A nanobody against peptide methionine sulfoxide reductase

The starting design is a nanobody that lies across strands and neighboring loops of its target, peptide methionine sulfoxide reductase. All structures and outcomes here are computed predictions, unverified by measurement.

Target: MATATSTDDAPPAAFLATLEDWPPGYGEGVYAGRRWGVTLAESPDRRRVWLYGEELGGAARVSFNLYRLAGRRVALRPCEMPAASVVAFVLDYRAESR

Starting design: EVQLVESGGGVVQPGGSLRLSCAASGSISGVIFRAWYRQAPGKQRELVALIFSDGRTSSADSVKGRFTISRVNAKDTVYLQMNSLRPEDTALYYCYMKRDDGDDFPDYWGQGTLVTVSS

Here is the predicted structure of the unmutated complex.
Amino acid sequence: MATATSTDDAPPAAFLATLEDWPPGYGEGVYAGRRWGVTLAESPDRRRVWLYGEELGGAARVSFNLYRLAGRRVALRPCEMPAASVVAFVLDYRAESR
Amino acid sequence: EVQLVESGGGVVQPGGSLRLSCAASGSISGVIFRAWYRQAPGKQRELVALIFSDGRTSSADSVKGRFTISRVNAKDTVYLQMNSLRPEDTALYYCYMKRDDGDDFPDYWGQGTLVTVSS
């Protein structure tokens, strides 16, 4: 379930590029010195994206939907958190290599 | 509506095995993935394993090599084979479904099945 965010839905180009390269599925990594588990899912046409991050051993969560709209527009819909928090997470999260 | 029903929980000794099942009522179009989550006493719910509609799977590092998620293609049933169980695996295990309904990504939760690993 997502809560509506502000009317400013144009996320940074770096955020979008990072998401485009993000592998679907569950993986683990580090954000802000803490370990996190992150799940990404996409619709079959890749126009709708869901991401859910959970701090391992803690209570912090990150969650959002992203919708790719007509005219190459996007709508970022964080789930009960500021858009800036979602952007910071995606840009600064570092997946642990396998 | 979608309903998910877990079964297979129980009490088992360390080193033992259990197989959890999750049946979905009705045929569900647009499934993106099915998963198992767990919540241990005093902890937050966390992902255990997931399986995409195309059969790809992922799992938490803490269970890799011990737990396997699988699906029977002809049925809307998902399994979690749990081997080499440890006391820290004690938790309420929930099955989960994420769908794509064309507009949004609705999710569905089961009621949970309890797994207790104790000597």

Numbering is sequential along each chain, and residues are the binder's unless marked as the target's. In CDR1, F33 rests against target T39, A41 and W50. In CDR2, L50, F52 and S58 cover target P24 through Y26. CDR3 gathers around target R48 and W50, while Q44, R45, L47 and D61 add framework contacts. Each step starts from the best design so far.

Problem: Suppose F33->R and D104->P are present. F33 touches target T39, A41 and W50, and D104 hydrogen-bonds to target Y67. Is the nanobody predicted to be a poorer binder?

Solution: Yes, a far poorer one, with no reliable placement. Arginine may suit the largely nonpolar patch badly, and proline cannot make aspartate's side-chain hydrogen bonds.

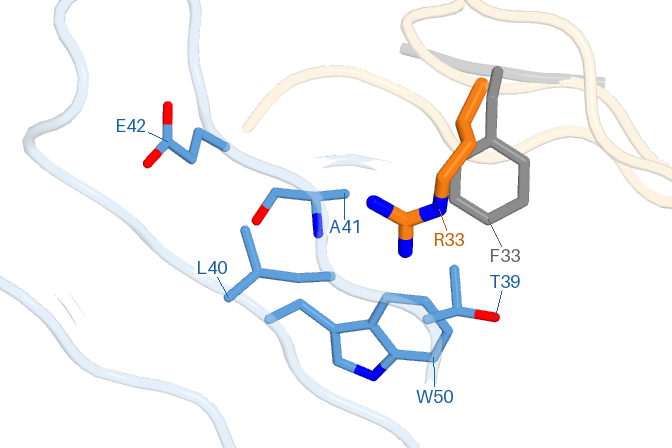
F33->R overlaid on the earlier pose, with the old side chain gray, the new one orange, and target T39, A41 and W50 blue. Here and below, any dashes link polar atoms that lie close in one sampled model; the discussion ignores those that don't recur across predictions.

Problem: S59 grazes target Y26, while D100 touches target S43 and forms a salt bridge with target R48. Do S59->P and D100->T strengthen or weaken the modelled complex?

Solution: They weaken it greatly. P59 still grazes target Y26, but T100 makes a backbone hydrogen bond to target R48 instead of the salt bridge. F105 also loses its packing against target S43, R48 and W50, so the charge pair may help position CDR3.

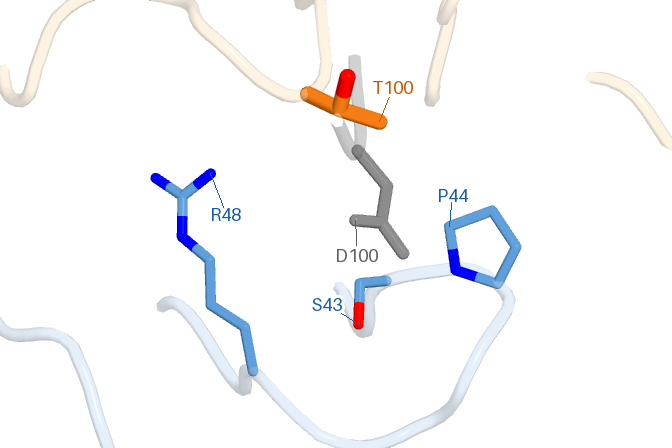
D100->T beside target S43, P44 and R48.

Problem: F33->Y adds a hydroxyl near target W50, and D100->E lengthens the acid paired with target R48. Is predicted binding better, worse or the same?

Solution: Much worse, and the binder's position becomes uncertain. Both replacements are conservative, suggesting that at least one site needs an exact fit.

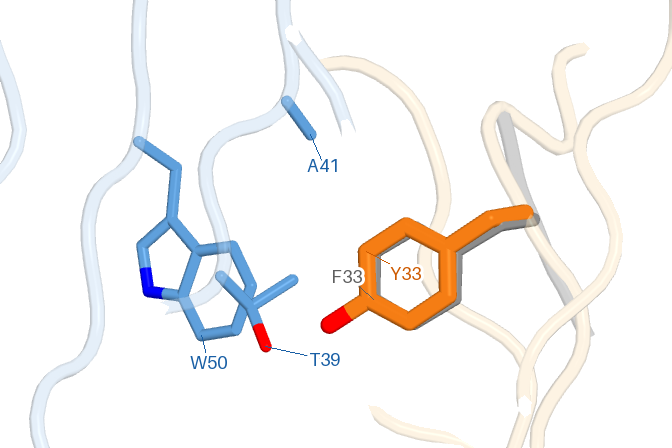
F33->Y overlaid near target T39, A41 and W50.

Problem: F33->I removes the ring against target W50, and D101->N neutralizes a residue with no lasting target contact. True or false: the nanobody is no longer predicted to bind as well.

Solution: True, it does far less well, and no dependable pose emerges. Branched isoleucine may not cover the patch as a flat ring does.

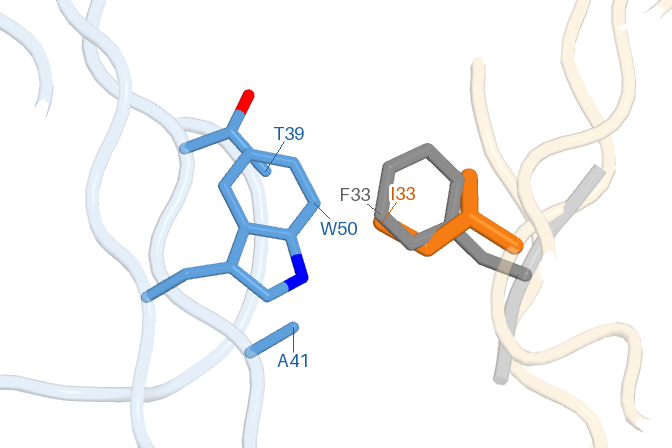
F33->I beside target T39, A41 and W50.

Problem: L50 leans on target Y26, and F105 nestles among target S43, R48, V49 and W50. Do L50->N and F105->Y make the modelled binder less effective?

Solution: Yes, much less, leaving its contacts unclear. Both add polarity where nonpolar packing is probably preferred.

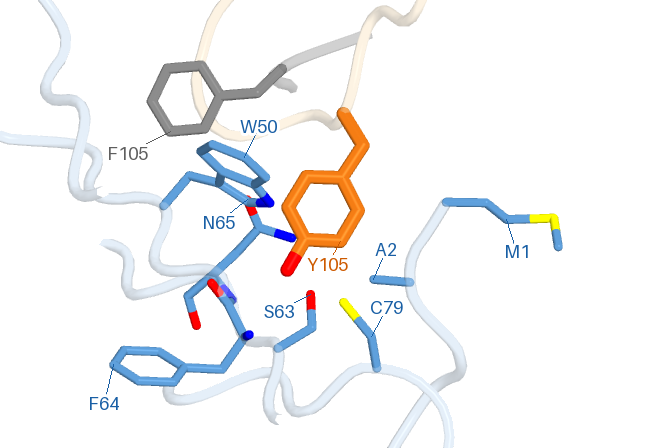
F105->Y overlaid near target W50, S63, F64 and N65.

Problem: Suppose F33->Y, beside target W50, comes with D103->N, at a residue that skims target R48 and Y67. Is a poorer binder expected?

Solution: Yes, a far poorer one, without a settled pose. Tyrosine fares badly with a different partner, hinting that its hydroxyl is hard to accommodate.

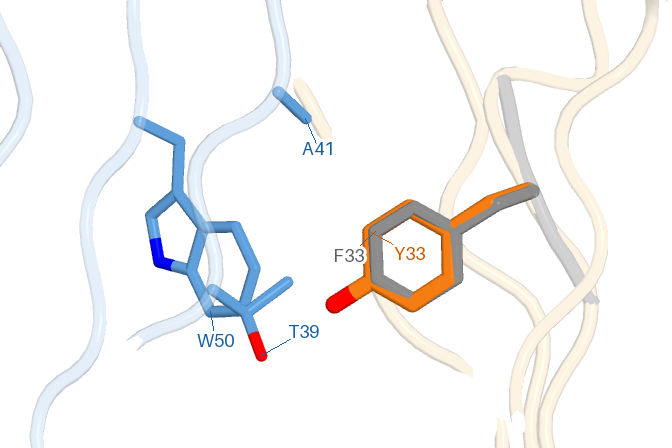
F33->Y overlaid near target T39, A41 and W50.

Problem: F52 lies on target P24 and G25, and K98 against target W50. Do F52->Y and K98->L strengthen or weaken the predicted complex?

Solution: They weaken it sharply, and no new contacts can be trusted. The hydroxyl may crowd the target loop, or leucine may lack lysine's reach along the tryptophan.

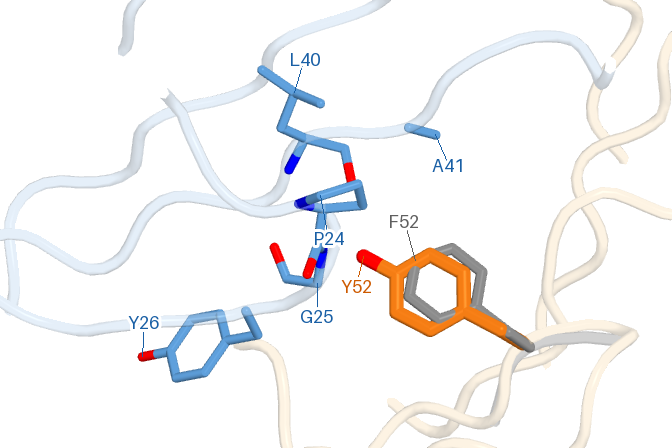
F52->Y overlaid near target P24, G25 and Y26.

Problem: F52->Y alters the ring on target P24 and G25. S58->G trims a residue that touches target Y26 and hydrogen-bonds to its backbone. Is computed binding better, worse or the same?

Solution: Far worse, with the placement unresolved. Glycine offers no side chain and may loosen CDR2, though the tyrosine could also be responsible.

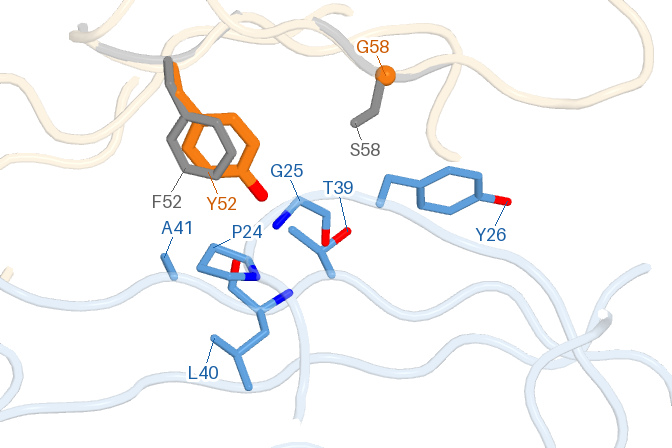
F52->Y and S58->G overlaid near target P24, G25 and Y26.

Problem: F33 contacts target W50, and D104 bonds to target Y67. True or false: with F33->Y and D104->Y, predicted binding falls below that of the best design so far.

Solution: True, far below, and the pose is doubtful. Suspicion of Y33 grows, although a bulky ring at 104 could also disturb CDR3.

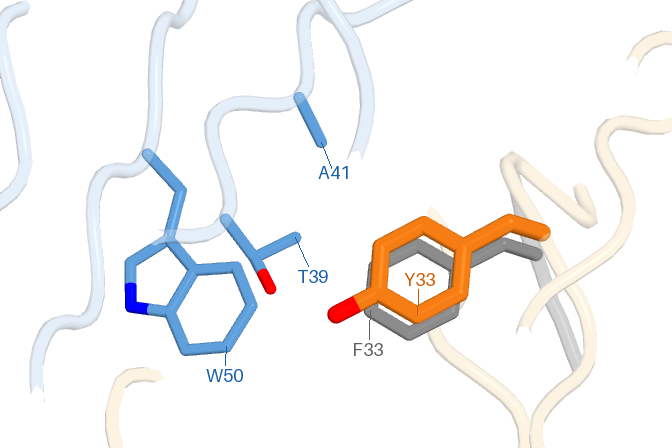
F33->Y beside target T39, A41 and W50.

Problem: L50->I reshapes a side chain on target Y26, and F105->G removes the ring against target S43 and R48 through W50. Is the binder predicted to be less effective?

Solution: Yes, far less, with no convincing fit. Losing so large a side chain probably leaves a hollow in the interface.

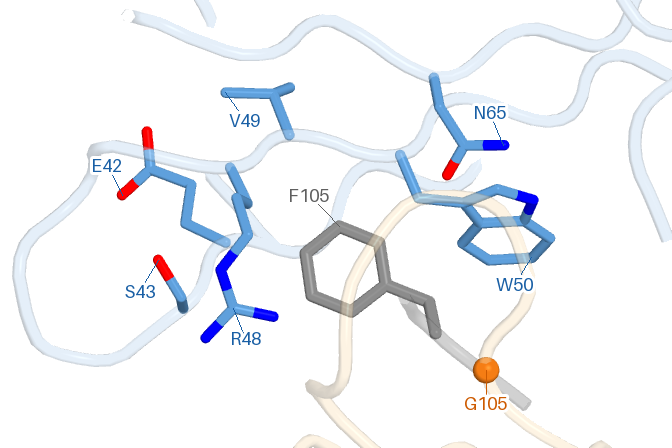
F105->G overlaid near target S43, R48, V49 and W50.

Problem: Suppose I32->K and G102->W are present. I32 only brushes target A41 and E42, as G102 does target R48. Is the modelled binder poorer?

Solution: Yes, much poorer, and it cannot be placed reliably. Such light contacts explain little, but CDR3 may need glycine's small size or flexibility.

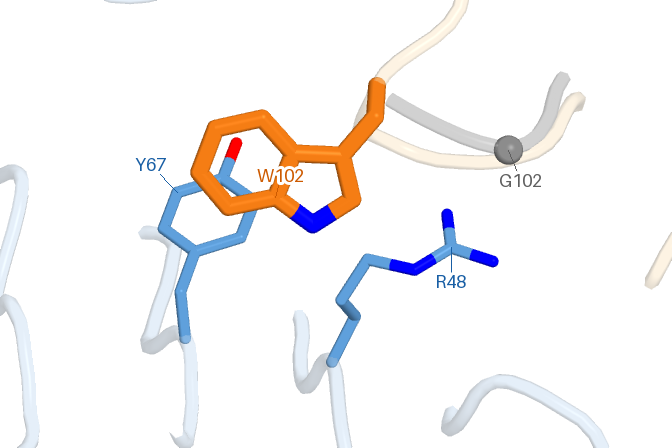
G102->W overlaid near target R48 and Y67.

Problem: F52 covers target P24 and G25, and S58 bonds to the backbone of target Y26. Do F52->Y and S58->T strengthen or weaken the computed complex?

Solution: They weaken it greatly, leaving the arrangement uncertain. Threonine retains a hydroxyl, so added bulk at either position is a plausible cause.

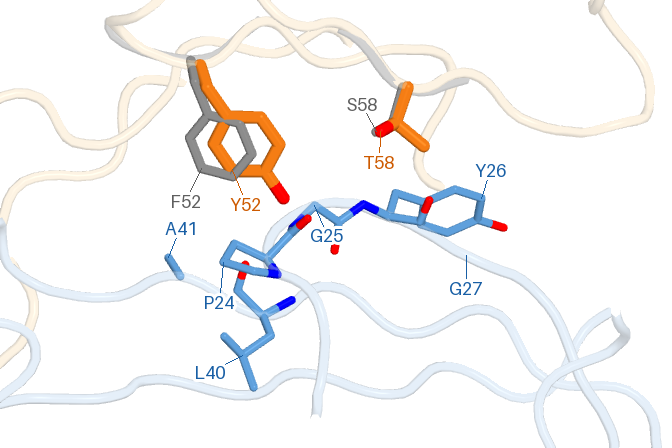
F52->Y and S58->T overlaid near target P24 through G27.

Problem: I32->K adds charge at a faint contact with target A41 and E42, and D100->Q neutralizes the partner of target R48. Is predicted binding better, worse or the same?

Solution: Much worse, with no trustworthy pose. Glutamine cannot form the salt bridge, which fits a preference for aspartate, though K32 may contribute.

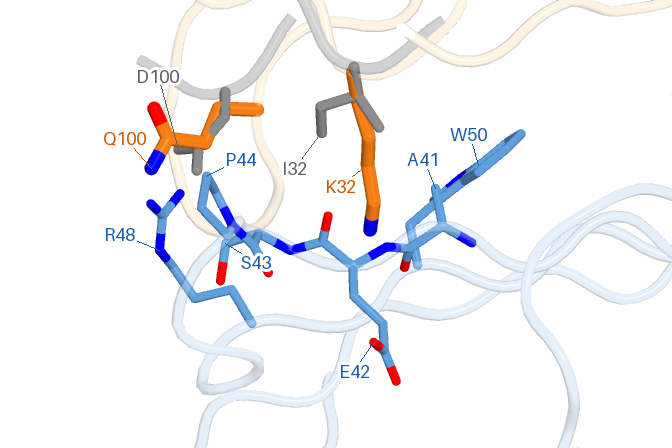
I32->K and D100->Q overlaid near target A41, E42, S43 and R48.

Problem: R34 has no consistent target contact, while S58 touches target Y26 and bonds to its backbone. True or false: with R34->M and S58->N, the nanobody is no longer predicted to bind as well.

Solution: False; it is predicted to bind better, and both replacements carry forward. N58 keeps serine's contacts, and M34 likewise makes no regular contact, so the interface does not explain the gain. Methionine might act within the nanobody itself.

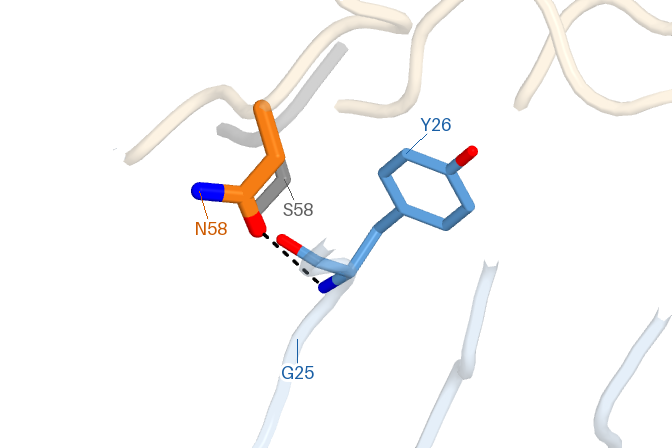
S58->N beside target G25 and Y26.

Problem: N58 bonds to the backbone of target Y26, and K98 lies against target W50. Do N58->S and K98->L make the modelled binder less effective?

Solution: Yes, far less, and its placement is unclear. Serine already makes that bond in the starting design, so suspicion falls on leucine, which may fit the tryptophan poorly.

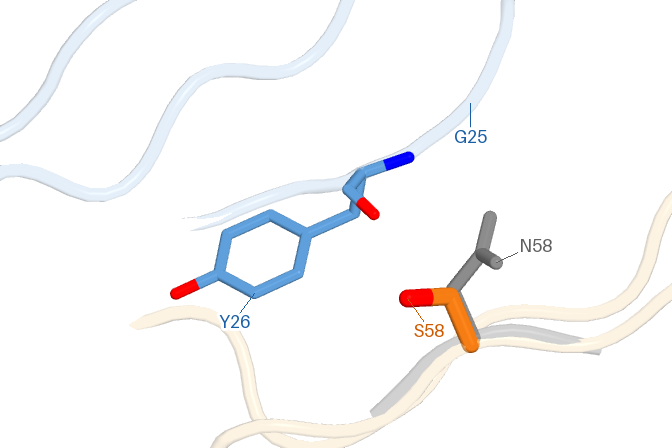
N58->S overlaid near target G25 and Y26.

Problem: Suppose N58->S, at the contact with target Y26, comes with P106->L, at a residue without lasting target contact. Is a poorer binder predicted?

Solution: No, a far better one, which becomes the best design so far. S58 keeps both interactions with target Y26, and L106 has no regular target partner. I32 leaves target A41 for target P44, which D100 now also touches. Removing proline may let CDR3 settle differently, though that replacement is not tested alone.

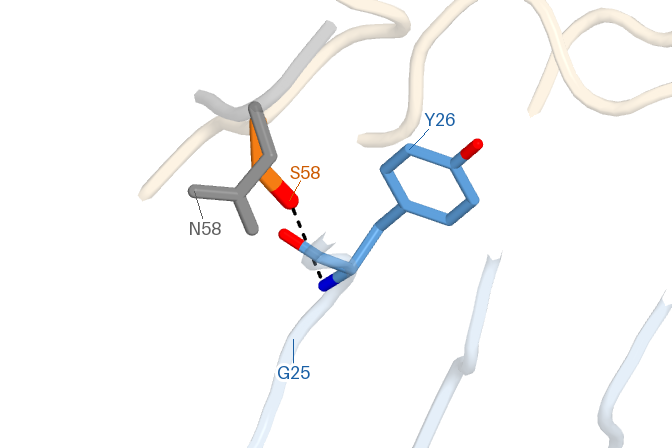
N58->S beside target G25 and Y26.

Problem: F52 rests on target P24 and G25, and G102 now makes a backbone hydrogen bond to target R48. Do F52->Y and G102->K strengthen or weaken the predicted complex?

Solution: They weaken it severely, with no clear pose. Y52 again accompanies a loss, and a large side chain at 102 may distort the loop, here also bringing positive charge near arginine.

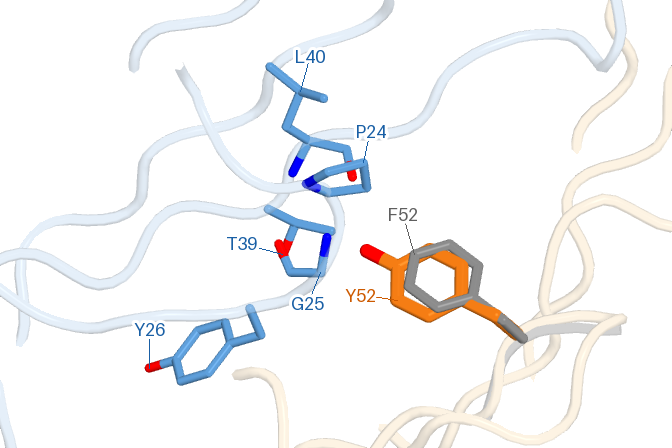
F52->Y overlaid near target P24, G25 and Y26.

Problem: F33->Q replaces the ring on target T39, A41 and W50, and S58->F replaces the serine bonded to target Y26. Is computed binding better, worse or the same?

Solution: Far worse, and the contacts are uncertain. The pair probably sacrifices ring packing at one site and crowds a small polar contact at the other.

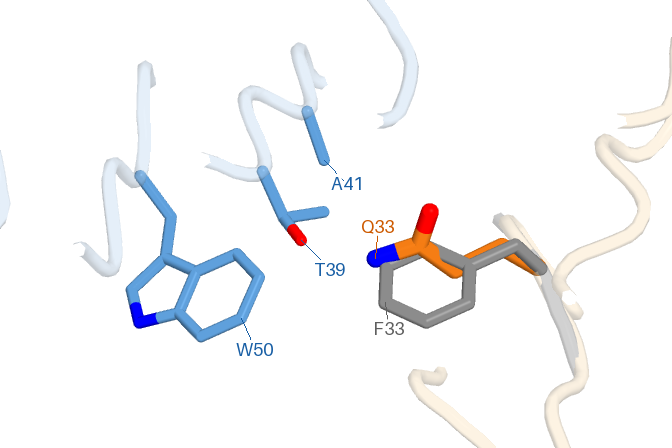
F33->Q overlaid near target T39, A41 and W50.

The best design overall carries R34->M and P106->L, with serine restored at 58. It has a confidently modelled interface and is predicted to bind far better than the start.

Final design: EVQLVESGGGVVQPGGSLRLSCAASGSISGVIFMAWYRQAPGKQRELVALIFSDGRTSSADSVKGRFTISRVNAKDTVYLQMNSLRPEDTALYYCYMKRDDGDDFLDYWGQGTLVTVSS

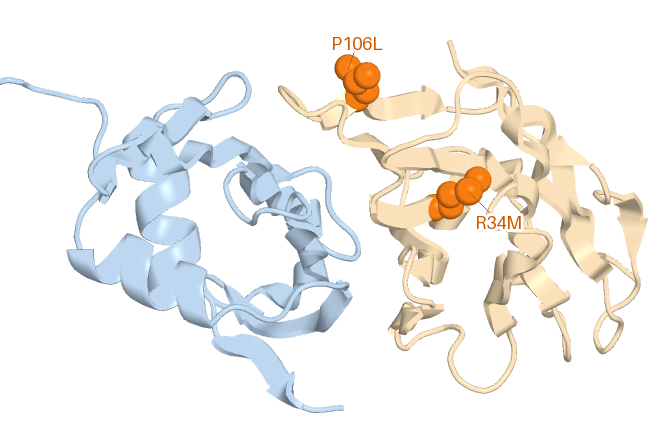
The final complex, target pale blue and binder pale orange, with binder M34 and L106 as orange spheres.

The predictions favor phenylalanine at three positions: 33 against target T39, A41 and W50, 52 over target P24 and G25, and 105 among target E42, S43 and R48 through W50. Around target Y26, they favor nonpolar L47 and L50 and a small hydrogen-bonding serine or asparagine at 58. In CDR3, they favor long K98 against target W50, with acidic D100 and tiny G102 engaging target R48. The framework contacts of Q44, R45, L47 and D61 persist but are never varied.

Because replacements come in pairs, individual effects remain inferences. Still, the predictions argue against replacing those phenylalanines, even with tyrosine, neutralizing or lengthening D100, putting leucine at 98, or adding bulk at 102. They favor preserving the direct contacts while placing flexible nonpolar side chains next door, at 34 and 106.